Fitting a nanobody to a TXK-like kinase

A phenylalanine stands on a loop of the target, a TXK-like tyrosine-protein kinase, with its aromatic ring next to a histidine. Around this pair, helices and loops offer the binder, a 117-residue nanobody, a mixture of nonpolar and charged side chains.

The target sequence is: MTRYVLDNQYTSSMGSRFPVKWSPPEVLHFNKFSNKSDVWSFGMLMWEVFSEGKTPFENRSNLEVVEEVTQGGRLYRPHRASAHIYNIMYRCWHERPHGRPSFSELLQIIRLITEEETDT

The starting nanobody is: QVQLVESGGGLVQAGDSLRLSCAASGRLSSILYFGWFRQAPGKERERVASINARTGSTDYADSVKGRFTISRDNAKRTLYLQMNTLKPEDTAVYYCAASDYRLKRYWGQGTQVTVSS

A model of the two together, with the target as the first chain:
């Protein structure tokens, strides 16, 4: 569990600091965890890596993030990410879990990108 | 500050259809998601369907996809669950639910649906 030190963080019925900024809508609203909610969080990790460690939704409160994400708002493309890399992380943030790639699909996509980088 | 009241449950035969309603009252403008959940005896409460109050996007549990449809009538402040081709395994207490921008959850009292073979 990532530790949060924020005064506007929800204390949910679970009584712990919840990683709101890394969570998909179905987890935020109804605690519906799945492999596809993990895919969303993987997309957030990709964004952090290509942002050289920036915090997602920097300067936004957790309440603002809940509203923004629920309305379809998403993180911008990091300068270090190509359009192709950004498309991958963006697909991880599809509102509906079944619309997100599986980890198997993500692995295939990443392998193809790696092969393209070395093949020419 | 949000109240949800379900109706429309009952005893039906396998293959029948049933429509559940949920009357919502209170401060609905703060609600971001509505949903239907169900709980069979001895089992955990599970999500059946949800609808995004901001975008209208819907999602369904695999077990009901293609048979159940969630919808809203904003003017009547009512959430619906149309249940077609009912099966004995759909037998449960069905709950209307809502989640607001602070992630506070509101639940109805539940309505029993019993599907006999």
């Amino acid at each position: 569990m990532t530790r949060y030190v924020l005064d506007n963080q929800y204390t949910s019925s679970m009584g712990s600091r919840f990683p709101v900024k890394w969570s998909p809508p179905e987890v935020l609203h109804f605690n519906k965890f799945s492999n596809k909610s993990d895919v969303w969080s993987f997309g957030m990790l990709m964004w952090e890596v290509f942002s050289e460690g920036k915090t997602p939704f920097e300067n936004r409160s957790n309440l603002e993030v809940v509203e923004e994400v629920t309305q379809g708002g998403r993180l911008y493309r990091p300068h270090r990410a190509s359009a192709h890399i950004y498309n991958i992380m963006y697909r991880c943030w599809h509102e509906r879990p079944h619309g997100r790639p599986s980890f198997s699909e993500l692995l295939q996509i990443i392998r193809l990108i790696t092969e393209e980088e070395t093949d020419t | 500050q949000v109240q949800l009241v379900e109706s429309g449950g009952g005893l039906v035969q396998a293959g029948d259809s049933l429509r559940l309603s949920c009357a919502a009252s209170g401060r609905l403008s703060s609600i971001l998601y509505f949903g239907w959940f169900r709980q069979a005896p001895g089992k955990e409460r599970e999500r059946v369907a949800s609808i995004n109050a901001r975008t209208g996007s819907t999602d369904y549990a695999d077990s009901v996809k293609g048979r159940f449809t969630i919808s809203r009538d904003n003017a009547k402040r009512t959430l619906y669950l149309q249940m077609n081709t009912l099966k004995p395994e759909d037998t449960a207490v069905y709950y209307c639910a809502a989640s607001d921008y602070r992630l506070k959850r509101y639940w109805g009292q539940g309505t029993q649906v019993t599907v006999s073979s």

All structures and outcomes here are computed predictions, not measurements. Numbering runs sequentially along each chain and follows no antibody scheme.

At the start, binder residues L32 and Y33 in CDR1, F37 in the framework, and S99 and L103 in CDR3 gather around the target's H29 and F30. CDR2 faces the target's E67, T70, Q71 and E95. Each candidate is made from the running best and compared with it.

The binder's N52 hydrogen-bonds to the target's E95 and T70 backbone, while its R105 bonds to N31 and the backbone of L28 and H29. Does N52S with R105L weaken or strengthen the association? It weakens it greatly in the prediction, and no reliable pose emerges. Serine is shorter than asparagine and leucine's side chain cannot hydrogen-bond, but the two effects cannot be separated.

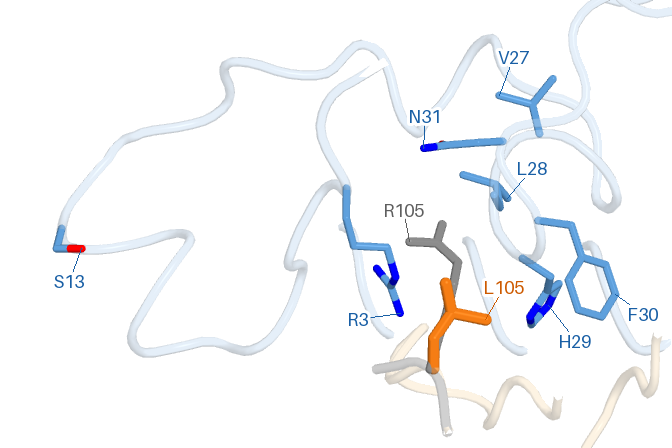
R105L is shown near the target's L28, H29 and N31, with the old side chain gray, the new one orange and target residues blue. The close-ups each come from a single predicted structure, whose polar contacts are dashed; the text goes by what most predictions agree on, which may be fewer bonds.

The binder's Y33 rests against the target's P25, H29, F30 and T70 and bonds to E95, while its R105 holds the stretch from L28 to N31. With Y33V and R105G, is binding lost? No, predicted binding is about preserved, and the start remains the running best. The pose shifts: V33 meets H29 and F30, G105 grazes the target's R3 to V5, and the binder's T55 reaches Q71. Neither original side chain appears indispensable.

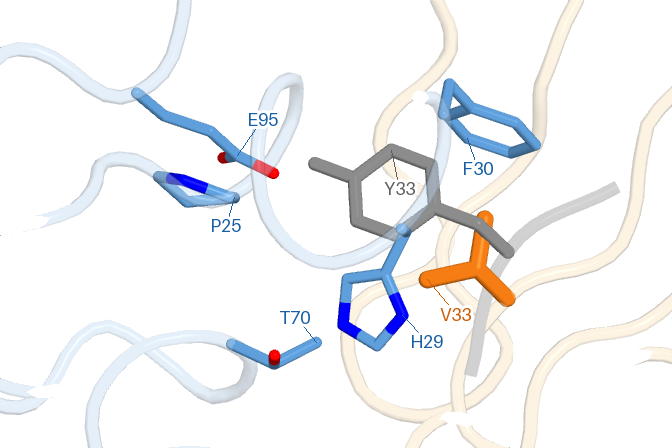
Y33V is shown among the target's P25, H29, F30, T70 and E95.

In CDR2, R54 forms a salt bridge with the target's E67 and leans on Q71. Does R54G make a better, worse or equivalent binder? A far worse one is predicted, with no dependable placement. Glycine removes both charge and reach and may loosen the loop, which suggests that this arginine is an anchor.

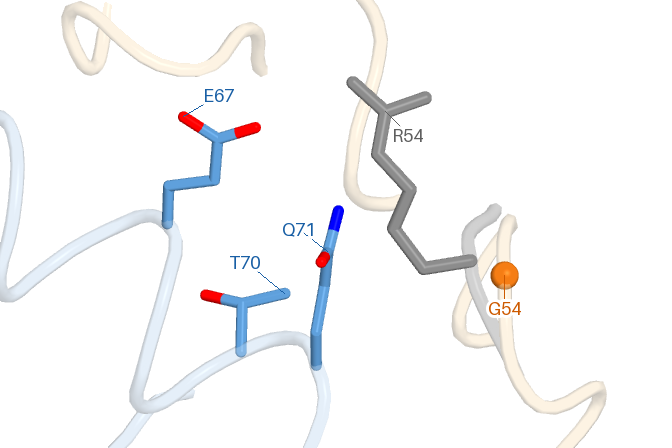
R54G is shown beside the target's E67, T70 and Q71.

Consider Y33R with R105L, replacing the binder's ring beside the target's H29 and F30 and its arginine bonded to N31. Is the pair worth it? Probably not, since binding is predicted to fall steeply and the pose is uncertain. A positive charge may sit poorly among those rings, although R105L could also be responsible.

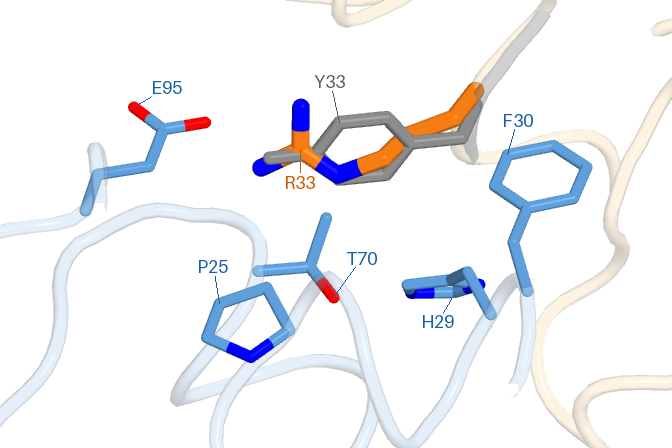
Y33R is laid onto the earlier pose, near the target's H29, F30 and E95.

The binder's N52 links the target's T70 and E95, whereas its T58, also in CDR2, only brushes R96. Is N52S with T58A good or bad for binding? Very bad, by prediction, and no convincing complex forms. Both candidates carrying N52S fare badly, which points to the asparagine's hydrogen bonds, though neither tests that change alone.

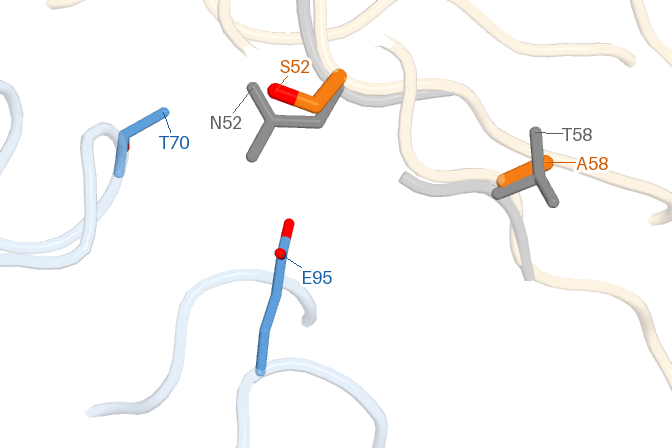
N52S and T58A are laid onto the earlier pose, with the target's T70 and E95.

In CDR1, Y33 covers the target's P25, H29, F30 and T70, and its neighbour F34 scarcely reaches F30. Does Y33N with F34G improve recognition of the target? No, modelled recognition worsens sharply, leaving the pose unresolved. Asparagine offers little nonpolar surface, and glycine may deprive the nanobody of internal support. Either could explain the result.

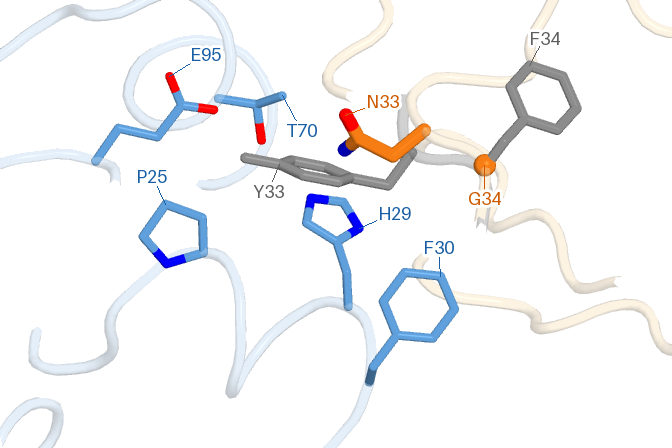
Y33N and F34G are laid onto the earlier pose, near the target's P25, H29 and F30.

The small S99 in CDR3 hydrogen-bonds to the target's H29 and fits against both H29 and F30. Does S99R weaken or strengthen the association? It is predicted to weaken it severely, with no trustworthy pose. Arginine is probably too large for this space and unable to reproduce serine's close hydrogen bond.

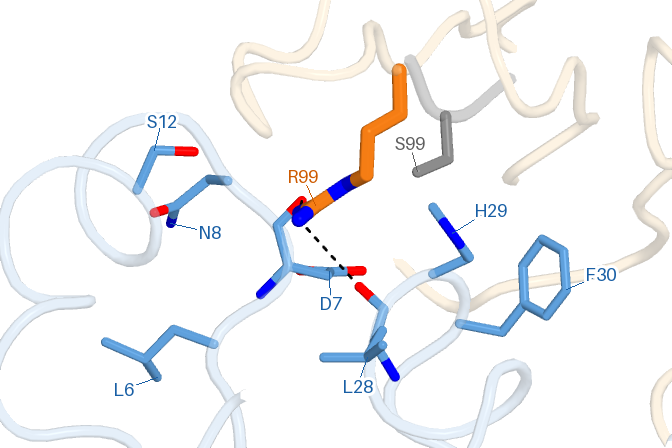
S99R is shown with the target's L6, L28, H29 and F30.

R105E reverses the charge of the CDR3 residue that bonds to the target's N31 and the backbone of L28 and H29. Is binding lost? No, a gain is predicted, and this candidate becomes the running best. E105 lies against the target's F30, as the binder's A97 and W107 now do. Meanwhile Y33 lets go of F30, and L103 leaves the target's Y10 and H29. The new packing around F30 seems to outweigh the lost bonds, and the contacts show no salt bridge to credit.

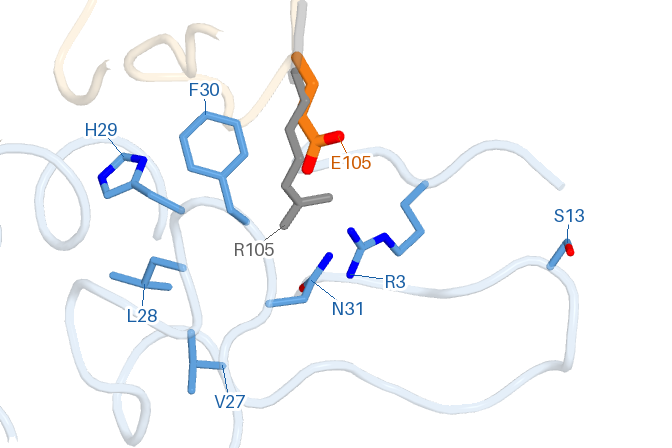
R105E is shown beside the target's L28, H29, F30 and N31.

In the new running best, the binder's Y33 touches the target's P25, H29 and T70. Does Y33M make a better, worse or equivalent binder? A far better one is predicted, and the change is carried forward with R105E. M33 settles against H29 and F30, the binder's T55 and S57 gain contact with E95, and its L103 returns to H29. A flexible nonpolar chain plausibly fits these rings better than tyrosine and lets CDR2 approach, while offering more reach than valine.

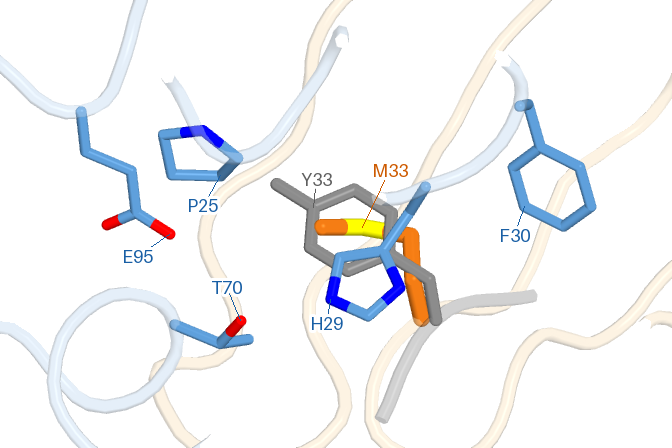
Y33M is shown among the target's P25, H29, F30, T70 and E95.

T55 in CDR2 now contacts the target's Q71 and E95 and hydrogen-bonds to the latter. Is T55S worth making? Probably not, as binding is predicted to fall. S55 keeps a hydroxyl yet only skims E95. Threonine's methyl group likely supplies packing and holds that hydroxyl in a useful orientation.

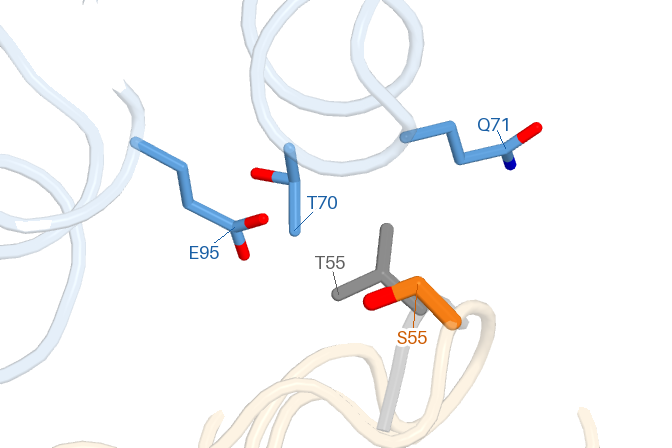
T55S is shown with the target's T70, Q71 and E95.

S57 in CDR2 touches the target's E95 and bonds to R96, while Y101 in CDR3 hardly meets L63 and V66. Is S57T with Y101N good or bad for binding? Good, by prediction, and both changes join the running best. T57 hydrogen-bonds to E95 and lies against E95 and R96, N101 stays at the fringe, and the binder's L32 gains contact with E67. The contacts make threonine the likelier contributor, but no candidate isolates it.

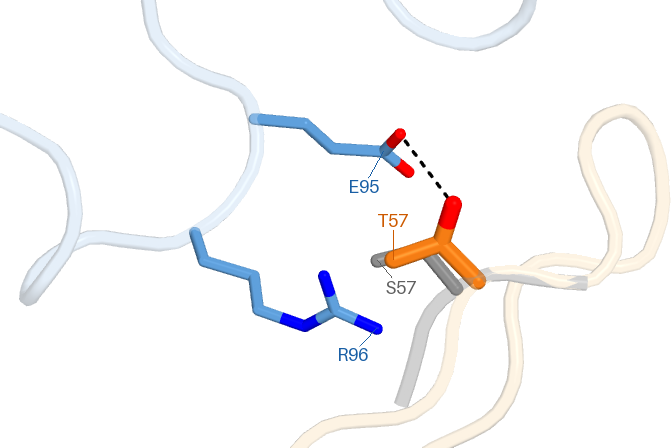
S57T is shown beside the target's E95 and R96.

The binder's R54 pairs with the target's E67 and touches Q71, while its N101 grazes L63, V66 and E67. Does R54Y with N101L improve recognition? No, predicted recognition worsens. Y54 retains Q71 and L101 rests on L63, but the salt bridge is gone. The binder's L32, T55 and W107 also lose E67, Q71 and F30, respectively. The missing charge is a plausible cause, consistent with R54G.

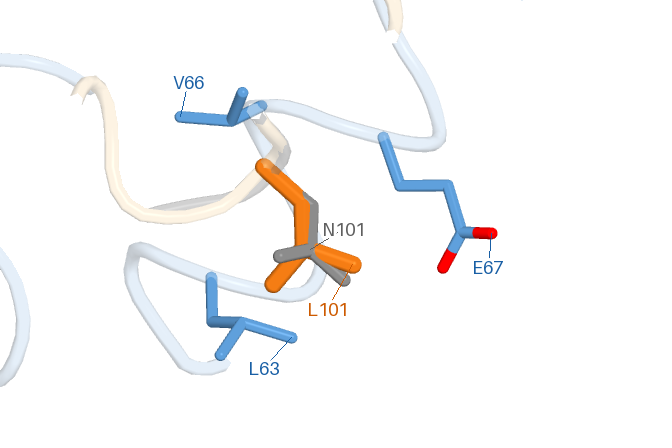
N101L is shown near the target's L63, V66 and E67.

The binder's L32 nestles among the target's H29, V66, E67 and T70, and its L103 among L6, L28 and V66. Does L32F with L103F weaken or strengthen the association? It weakens it drastically in the model, and no credible pose remains. Both sites stay nonpolar, so the likely difficulty is the size or shape of one or both rings.

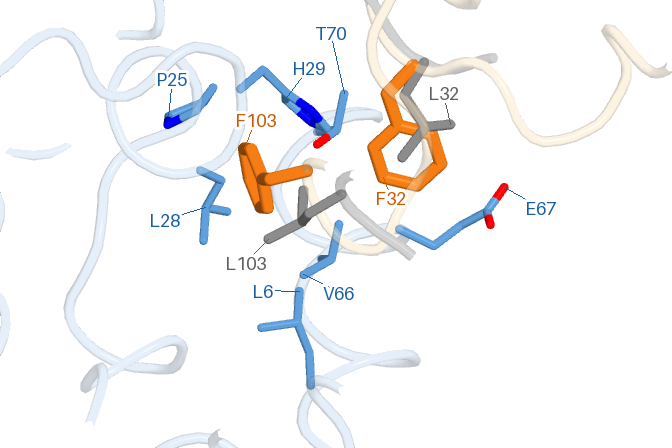
L32F and L103F are laid onto the earlier pose, among the target's L6, L28, H29, V66 and T70.

D59 in CDR2 lightly touches the target's R96 and P97, and A97 in CDR3 sits against F30. With D59W and A97Y, is binding lost? Yes, predicted binding declines heavily, and the nanobody cannot be placed with confidence. Tyrosine may crowd the space that alanine leaves for F30, though the bulky tryptophan could also interfere.

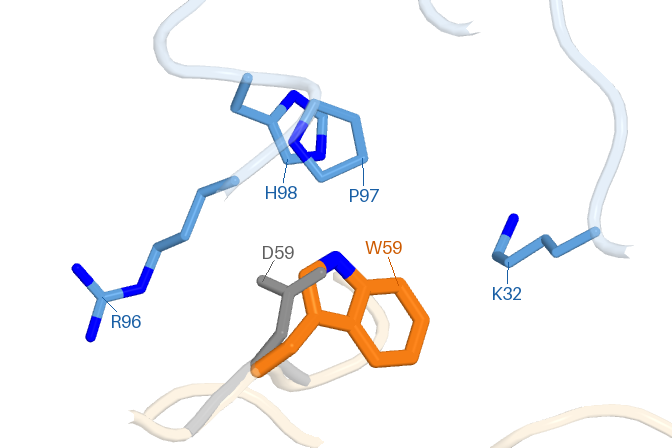
D59W is laid onto the earlier pose, near the target's K32, R96, P97 and H98.

In CDR3, N101 skirts the target's L63, V66 and E67, while L103 fits against L6, L28 and V66. Does N101I with L103Y make a better, worse or equivalent binder? A much worse one is expected, with no settled pose. Together with L103F, this suggests that an aromatic ring suits position 103 poorly, although each comes with a second change.

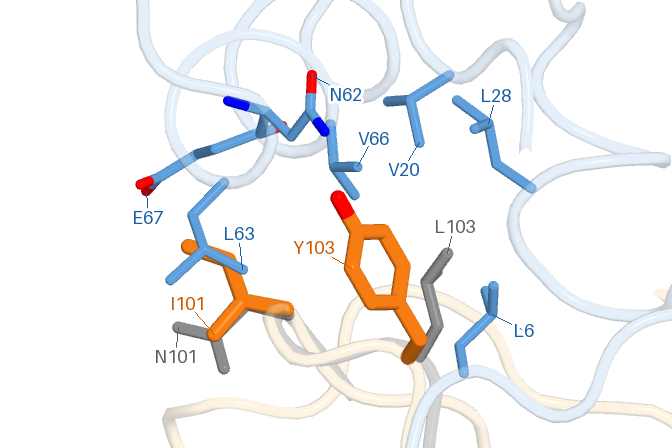
L103Y and N101I are shown with the target's L6, L28, L63 and V66.

T55G removes the binder side chain that touches the target's Q71 and bonds to E95. Is it worth it? Probably not, because weaker binding is predicted. G55 makes no lasting contact, and the neighbouring R54 loses its salt bridge to E67. Threonine therefore seems to help position the loop as well as touch the target.

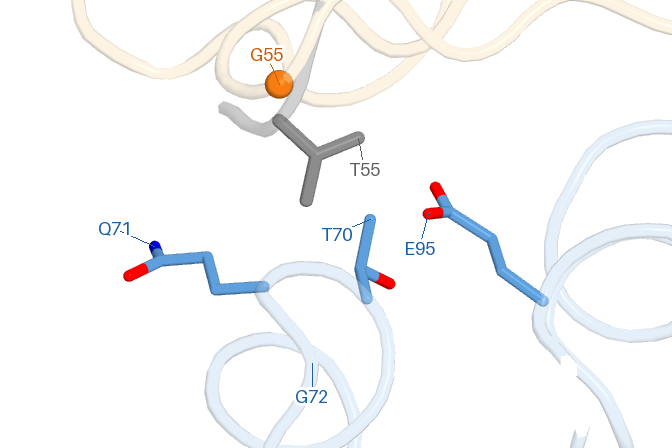
T55G is shown beside the target's T70, Q71, G72 and E95.

The binder's R54 and T55 engage the target's E67 and E95, respectively, and share Q71. Is R54I with T55L good or bad for binding? Very bad, according to the prediction. The pose moves, I54 keeps only Q71, and L55 makes glancing contacts. The binder's L32 also leaves V66, and its W107 leaves F30. Nonpolar side chains cannot replace polar bonds to the glutamates, which probably unsettles the wider interface.

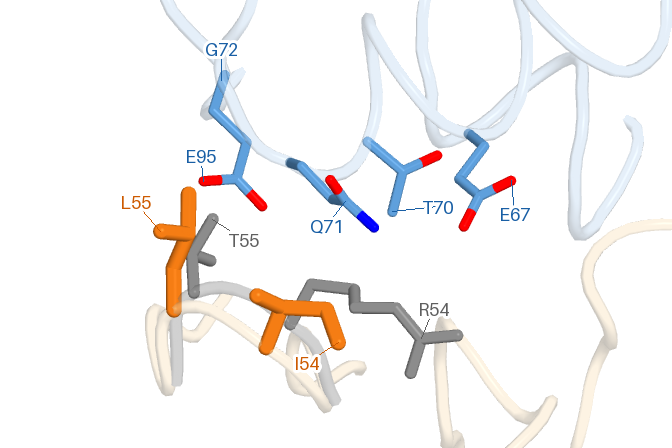
R54I and T55L are shown with the target's E67, T70, Q71 and E95.

The best design overall carries Y33M, S57T, Y101N and R105E. It is predicted to bind far better than the start, with a confidently modelled interface.

Its sequence is: QVQLVESGGGLVQAGDSLRLSCAASGRLSSILMFGWFRQAPGKERERVASINARTGTTDYADSVKGRFTISRDNAKRTLYLQMNTLKPEDTAVYYCAASDNRLKEYWGQGTQVTVSS

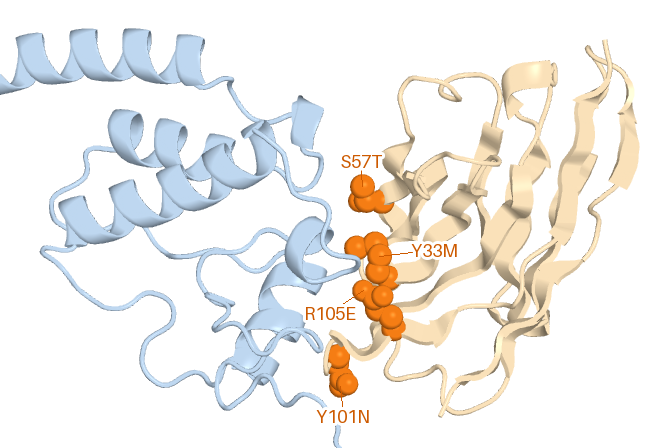
The whole final complex shows the target in pale blue and the binder in pale orange, with side chains that differ from the start as orange spheres.

What does this target want from a binder? Around its H29 and F30, the predictions favor close packing without excess bulk. The binder's M33 and S99 meet both rings, while F37, A97, E105 and W107 surround F30. Single changes support flexible methionine over tyrosine at 33, small serine over arginine at 99, and glutamate over arginine at 105. Nearby, leucines at binder positions 32 and 103 suit the surface around the target's V66.

At the target's E67 and E95, the predictions favor well-placed polar partners from CDR2: arginine at 54 for the salt bridge to E67, and asparagine at 52 with threonines at 55 and 57 for hydrogen bonds to E95. They disfavor replacing R54 or trimming T55. On the less certain evidence of paired changes, they also argue against shortening N52, putting arginine or asparagine at 33, and placing aromatic rings at 32, 97 or 103.